# Design review: a minibinder for phage metallopeptidase domain-containing protein

Target, phage metallopeptidase domain-containing protein: MPGRRIMKVNVLGTEYEIKRRSYNEDKDFKKRDIVGYCDVVMKEIVVCNIATYPGYEEESREYHAEIEKQTLRHEIVHAFLAESGLWDNSCTTTGWATNEEMVDWIAIQFPKMIKAFKEAKAI

Starting binder: QDESDRLVRKRYRLYMADGKAYIVTIRVRESSSEARIRFKLANALRYKYGLDAYPSSFRIELLSVER

The two are predicted to dock like this:
Amino acid sequence: MPGRRIMKVNVLGTEYEIKRRSYNEDKDFKKRDIVGYCDVVMKEIVVCNIATYPGYEEESREYHAEIEKQTLRHEIVHAFLAESGLWDNSCTTTGWATNEEMVDWIAIQFPKMIKAFKEAKAI
Amino acid sequence: QDESDRLVRKRYRLYMADGKAYIVTIRVRESSSEARIRFKLANALRYKYGLDAYPSSFRIELLSVER
């Protein structure tokens, strides 16, 4: 079997590694009840192989792929906020730069926003 | 074996901002957080109903749990 290809992404000049792990390969998935995370200290983004996550067994491979893409977008948004200094400059523990609901919204809507920007010739 | 690790089917009524309600069943651990539940519900709404739903955009009401 070929070795794992390590994907990388440049976030405002910092290189992050993108890793895929099965549910049982990373205790954080169960411990924190999450499908992915961004480690801004280690510059790593980890996304769970959703087919291995308990409760997704009856969903299609297409559905698994969409959840993994959405999760990856979510974690990349965290990386951008961290690298831009917004996490450190938040004035509360619930500051918008660490607000999971806002990060979720961005991750879900960003493909539609890109389409709208192009249609309006704003990019 | 921890009973909180058991997978169950939870059926919810979701109240959307447009005044409509939807019934969605998801498969989760018994101990799954509300955040996990809302994540799965929002994704189900988008994938199955084509709705612009987010984990925070609807009220939920648990209707039943099936082991």

Binding was never measured; all structures and outcomes here are computed predictions.

## A53T and P55R

The starting binder was the first template. In one of its loops, A53 grazed target I108 and P55 rested on target D104. Versus the template, the mutant was predicted to be about an equally good binder, and neither change was kept.

R55 formed a salt bridge with target D104, T53 had no stable partner, and binder R46 lost its hydrogen bond to target Q70. The gain and the losses may have cancelled out.

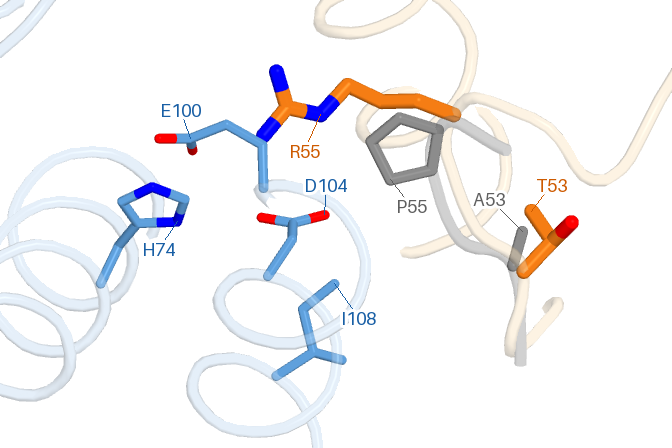
P55R and A53T near target H74, E100, D104 and I108, with old side chains in gray, new ones in orange and target residues in blue. Here and below, any dashes link polar atoms that lie close in one sampled model; the discussion ignores those that don't recur across predictions.

## Y54S

Binder Y54, in the same loop, lay against target W105 and Q109 and hydrogen-bonded to the latter. According to the prediction, the mutant bound far worse than the template, and it was dropped.

It could not be placed reliably on the target. Serine retains a hydroxyl but is probably too short to replace the ring's packing or reach the same partner.

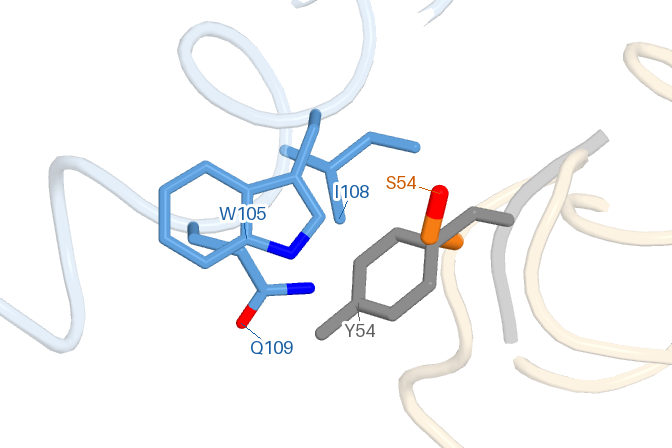
Y54S beside target W105, I108 and Q109.

## R46A

R46, on the binder's helix, hydrogen-bonded to target Q70 and leaned on target I108. For the alanine mutant, predicted affinity fell sharply relative to the template, so R46 stayed.

No dependable binding mode emerged. A methyl group presumably supplied neither arginine's polar tip nor its long packing surface.

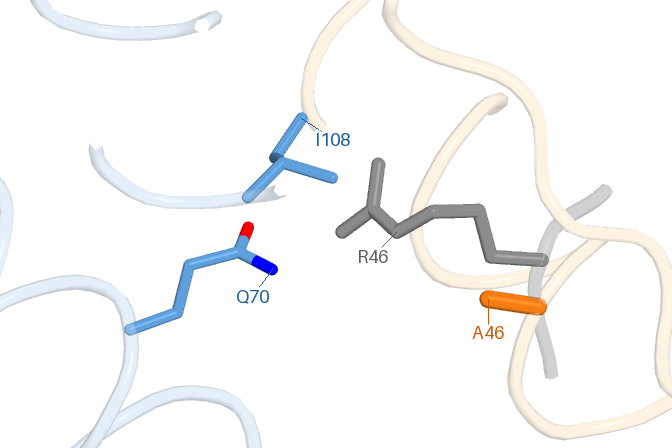
R46A with target Q70 and I108.

## R27H and S56K

R27, on the binder's second strand, touched target G55 and formed a salt bridge with target E57, while binder loop residue S56 touched target E101. The computed result was a loss of binding relative to the template, and both changes were discarded.

H27 still met target G55 but lost the salt bridge; K56 kept its contact with target E101 and added a salt bridge to it. The lost charge pair may have mattered more than the new one, although neither change was tested alone.

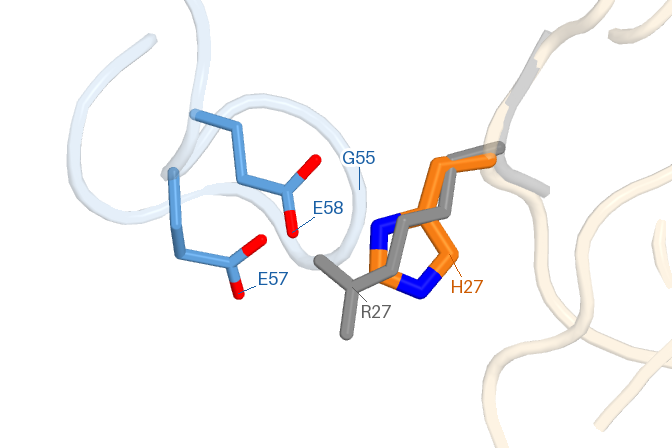
R27H near target G55, E57 and E58.

## Y54L

Leucine replaced the binder loop tyrosine that packed against target W105 and Q109 and hydrogen-bonded to Q109. Y54L yielded a binder expected to grip the target far less firmly than the template, and it was set aside.

Its position on the target was uncertain. Together with Y54S, this suggested that neither a hydroxyl nor hydrophobic bulk alone could stand in for tyrosine.

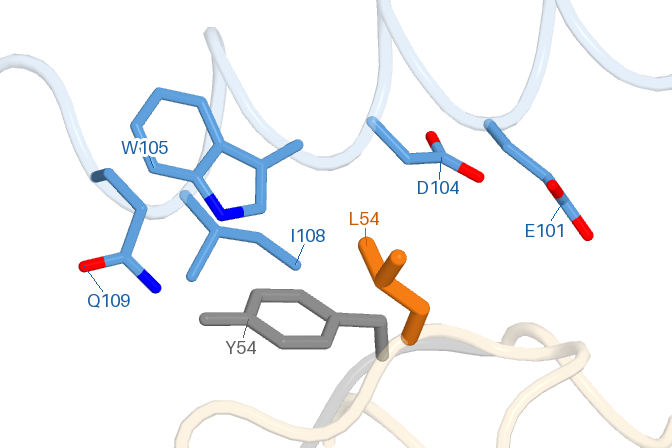
Y54L among target E101, D104, W105, I108 and Q109.

## N43T and A53L

Binder helix residue N43 contacted target I67 and hydrogen-bonded to target Q70, and the loop's A53 brushed target I108. Taking on both changes led to a large predicted loss of binding, leaving the template as it was.

No convincing complex formed in the prediction. Threonine's β-branch may have suited the helix poorly, or leucine may have crowded the loop; the effects could not be separated.

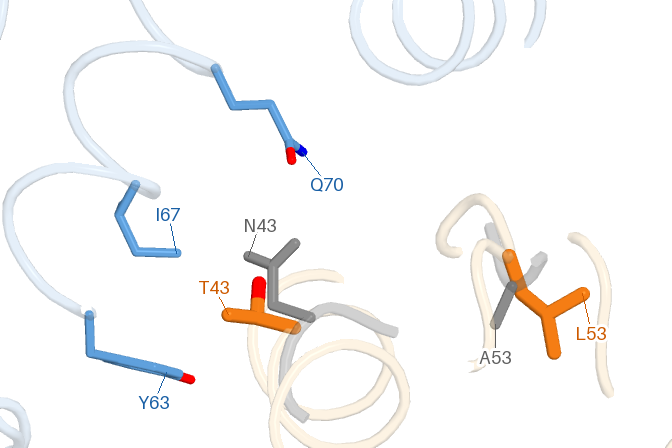
N43T and A53L with target Y63, I67 and Q70.

## R46Y

This change put a ring where the binder's helix arginine had reached target Q70 and I108. Versus the template, the mutant was predicted to be much the weaker binder and was rejected.

It had no well-defined placement. Since tyrosine fared as poorly as alanine, the site probably depended on arginine's flexible reach or charged tip more than on bulk.

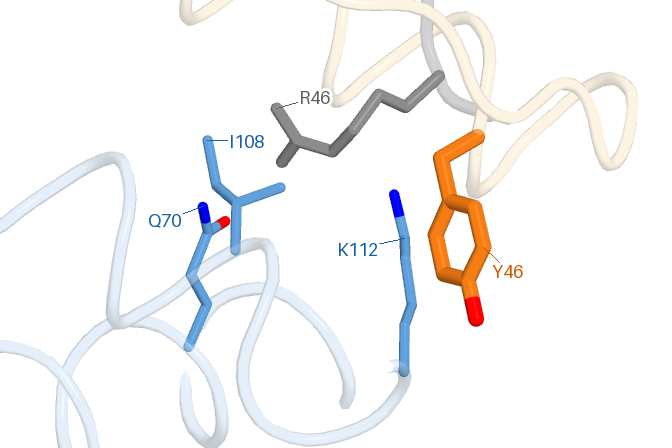
R46Y near target Q70, I108 and K112.

## R27N

Binder strand residue R27, which lay on target G55 and paired with target E57, was changed alone. According to the prediction, the mutant bound worse than the template, so arginine remained.

The new contacts were unresolved. Like histidine, asparagine is shorter than arginine and lacks its full positive charge, which pointed to a role for the salt bridge.

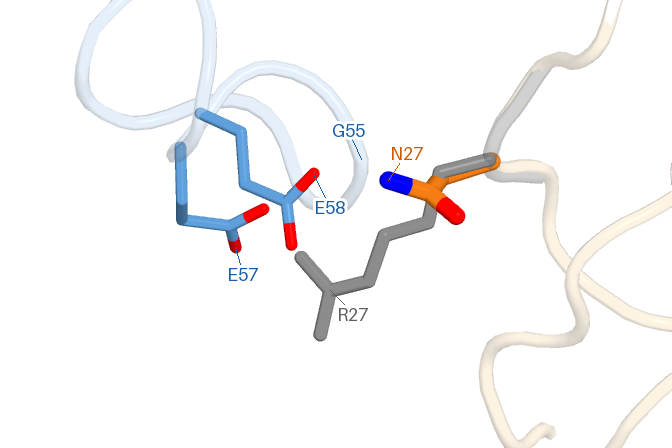
R27N beside target G55, E57 and E58.

## F39N and Y54L

F39, on the binder's helix, packed against target V35 and I67, and the loop's Y54 engaged target W105 and Q109. For this mutant, modelled affinity fell relative to the template, and the pair was not kept.

The bound arrangement was unreliable. Removing both rings probably cost packing, but no contacts explained why the loss was milder than with Y54L alone.

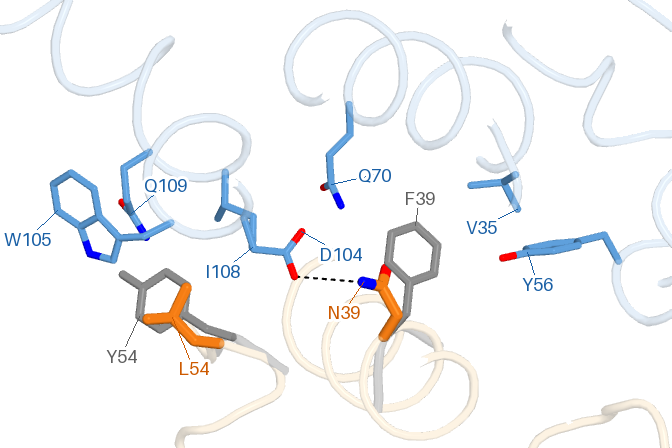
Y54L and F39N with target V35, Y56, Q70, D104, W105, I108 and Q109.

## N43I and Y47V

On neighbouring turns of the binder's helix, N43 met target I67 and Q70, and Y47 lay against target Y63. The computed result was a heavy loss of binding relative to the template, and both changes were dropped.

The mutant found no clear seat on the target. Lost hydrogen bonding, lost aromatic packing and β-branched side chains in a helix were all plausible causes.

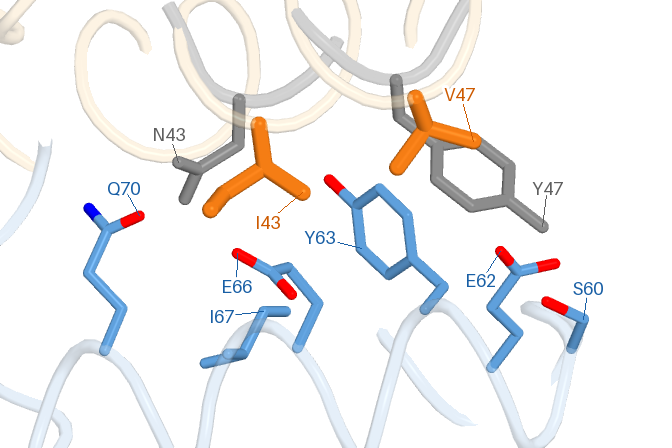
N43I and Y47V facing target S60, E62, Y63, E66, I67 and Q70.

## R27T and R46T

Threonine replaced both the binder's strand arginine, which contacted target G55 and E57, and its helix arginine, which contacted target Q70 and I108. This yielded a binder predicted to hold the target less firmly than the template, which was retained.

No trustworthy contacts could be read. The loss agreed with earlier replacements of either arginine, though why it was smaller than for R46A or R46Y remained unclear.

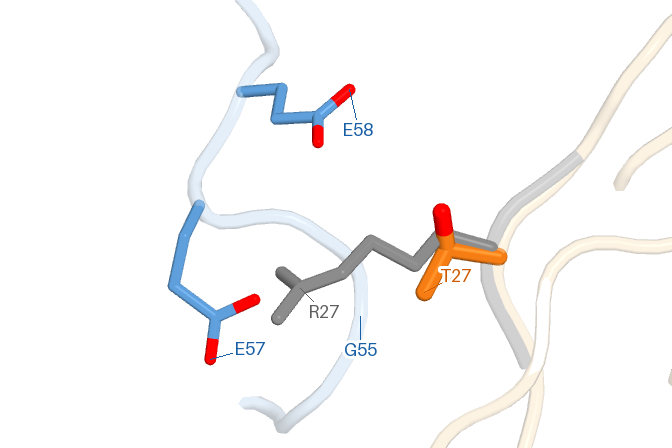
R27T near target G55, E57 and E58.

## F39K and N43F

In the binder's helix, F39 rested on target V35 and I67, while N43 touched target I67 and hydrogen-bonded to target Q70. Taking on these changes improved predicted binding, and the mutant became the template.

K39 formed a salt bridge with target E100, and F43 spread across target Y63, E66, I67 and Q70. Binder K48 gained contact with target Y63, while binder R36 lost contact with target I34. The broad ring probably covered the target helix better than asparagine, and lysine suited the nearby acid, but neither could be credited alone.

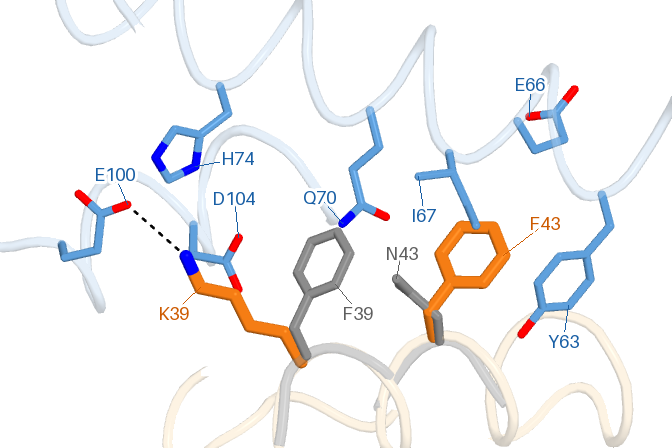
N43F and F39K with target Y63, E66, I67, Q70, H74, E100 and D104.

## K40R and Y47E

Binder K40 hydrogen-bonded to the backbone of target G55 and lay along target Y56; further along the helix, Y47 now touched target Y63 and E66. Versus the new template, the mutant was predicted to be a far weaker binder and was discarded.

Its placement was unsettled. Glutamate removed a ring and may have been repelled by target E66, though the bulkier arginine could also have contributed.

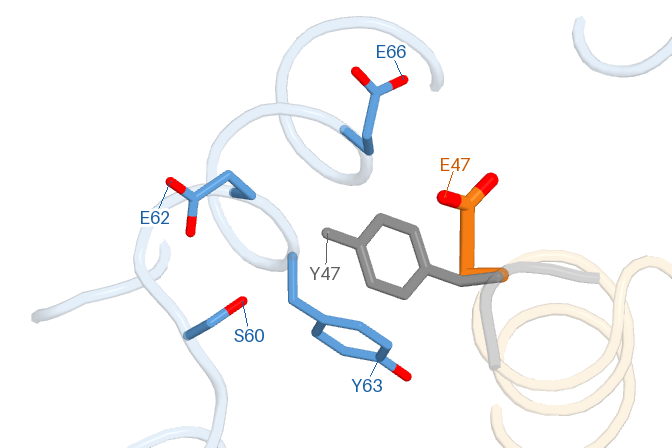
Y47E facing target S60, E62, Y63 and E66.

## D52N

Binder loop residue D52 made a hydrogen bond to target Q109 and a salt bridge with target K112. According to the prediction, the mutant bound about as well as the template, so D52 stayed.

N52 preserved the hydrogen bond without the salt bridge, suggesting that this charge pair added little.

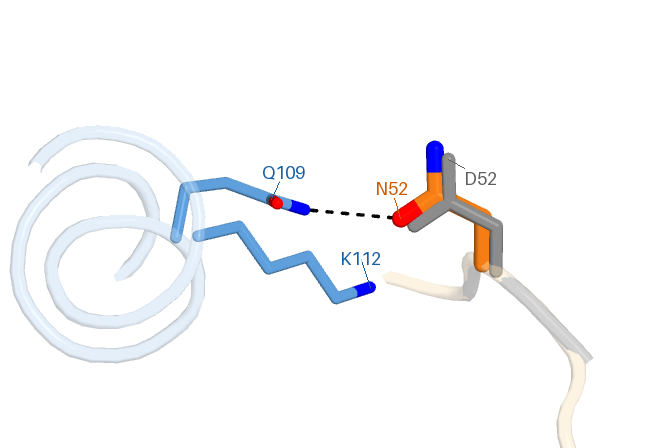
D52N beside target Q109 and K112.

## F43M

F43, on the binder's helix, covered target Y63, E66, I67 and Q70. With methionine, predicted affinity fell relative to the template, and the change was not adopted.

M43 kept those contacts except the one with target Q70, and binder A44 gained a backbone hydrogen bond to target Y63. A slim, flexible chain probably filled this surface less well than a ring.

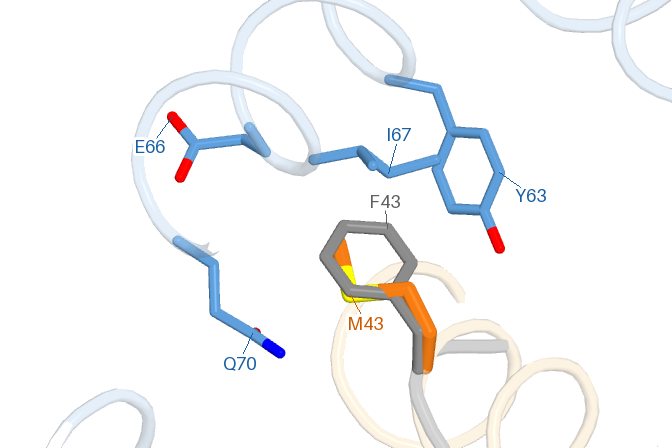
F43M against target Y63, E66, I67 and Q70.

## K48R

Binder helix residue K48 formed a salt bridge with target E59 and touched target Y63. The computed result for binding was near parity with the template, which stayed unchanged.

R48 kept the salt bridge but lost the packing, while binder R36 gained a salt bridge with target D33. Either positive side chain seemed adequate at position 48.

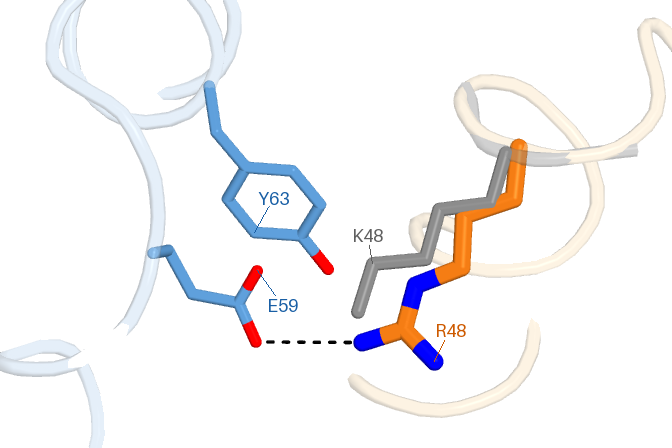
K48R with target E59 and Y63.

## F43V

Valine replaced the binder's helix phenylalanine that spanned target Y63, E66, I67 and Q70. F43V yielded a binder expected to grip far less firmly than the template, so F43 remained.

No reliable complex was obtained. Valine was probably too short and poorly suited to the helix, consistent with the large losses in mutants carrying β-branched threonine or isoleucine here.

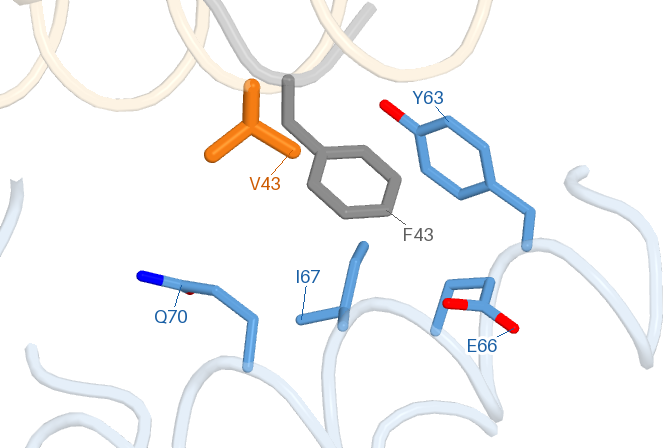
F43V near target Y63, E66, I67 and Q70.

## S33T

Binder S33, in the loop before the helix, made a backbone hydrogen bond to target D33. Taking on threonine improved predicted binding, and this mutant became the template.

T33 kept that bond and added both packing and a further hydrogen bond with target D33. Its extra methyl group may have supplied contact surface and steadied the hydroxyl.

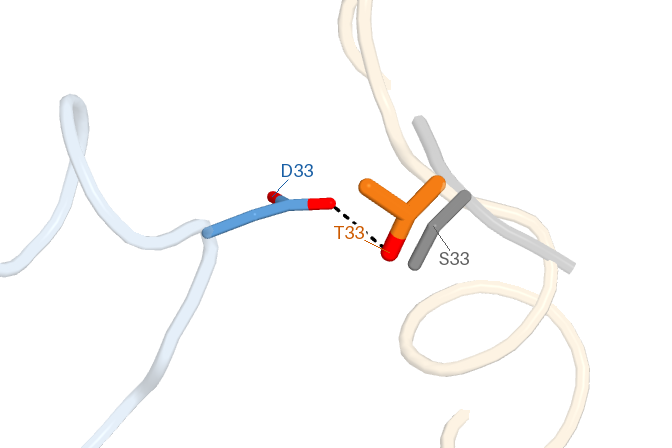
S33T beside target D33.

## A44D and Y47F

On the binder's helix, A44 only skimmed target Y63, and Y47 packed against target Y63 and E66. Versus the template, the mutant was predicted to be the stronger binder, and both changes were kept.

D44 packed against and hydrogen-bonded to target Y63, despite lying near the like charge of target E59. F47 retained the ring's contacts and added target E62. Elsewhere, binder S4 gained a hydrogen bond to target K30, and binder D5 gained packing and a hydrogen bond with target Y23. Binder R29 lost its bond to that tyrosine, and binder R27 left target G55. A closer fit around target Y63 may explain the gain, but the changes were not tested separately.

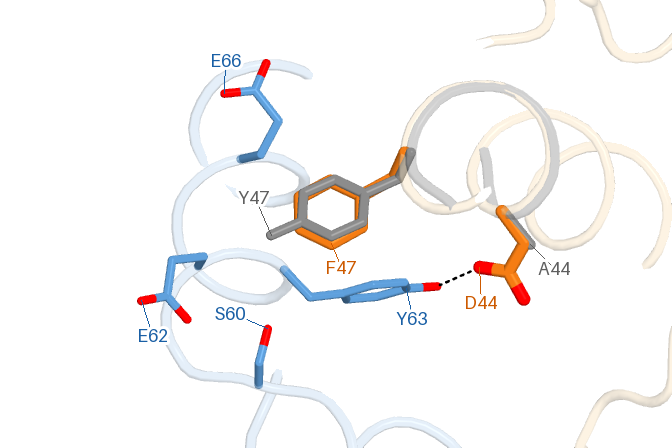
Y47F and A44D facing target S60, E62, Y63 and E66.

## The design with S33T, F39K, N43F, A44D and Y47F

The best design carried these five changes. Its modelled interface was confident, and it was predicted to bind far better than the starting binder.

Final binder: QDESDRLVRKRYRLYMADGKAYIVTIRVRESSTEARIRKKLAFDLRFKYGLDAYPSSFRIELLSVER

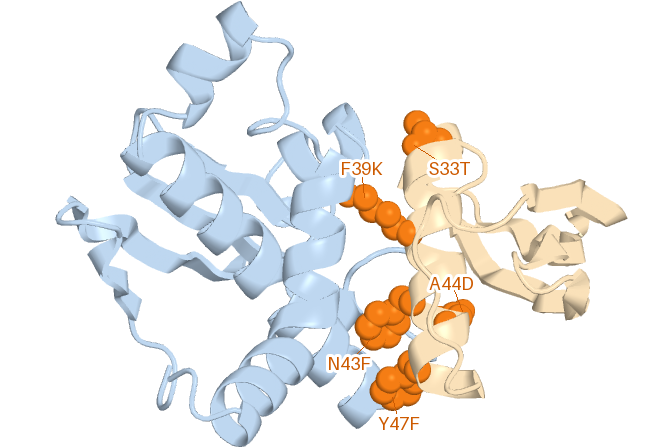
The whole final complex, with the target in pale blue, the binder in pale orange and side chains that differ from the start as orange spheres.

## What the target wants from a binder

The predictions favored aromatic packing along the target helix from E62 to Q70. Phenylalanine was the best residue tried at binder position 43, and a ring at 47 appeared useful, though it was only removed alongside other changes. Binder R46, reaching target Q70 and I108, and binder Y54, against target W105 and Q109, tolerated none of the replacements tried.

Around this core, the predictions favored arginine at binder position 27 near target E57 and E58, and threonine at 33 against target D33. Lysine at 39 facing target E100 and aspartate at 44 bonding to target Y63 each belonged to a favorable pair of changes. The charge at binder position 52 and the choice of lysine or arginine at 48 mattered little.

The predictions argued against replacing binder R27, R46 or Y54, against β-branched residues at 43 and, less certainly, against an acid at 47. An added salt bridge did not by itself ensure better predicted binding when existing contacts were lost.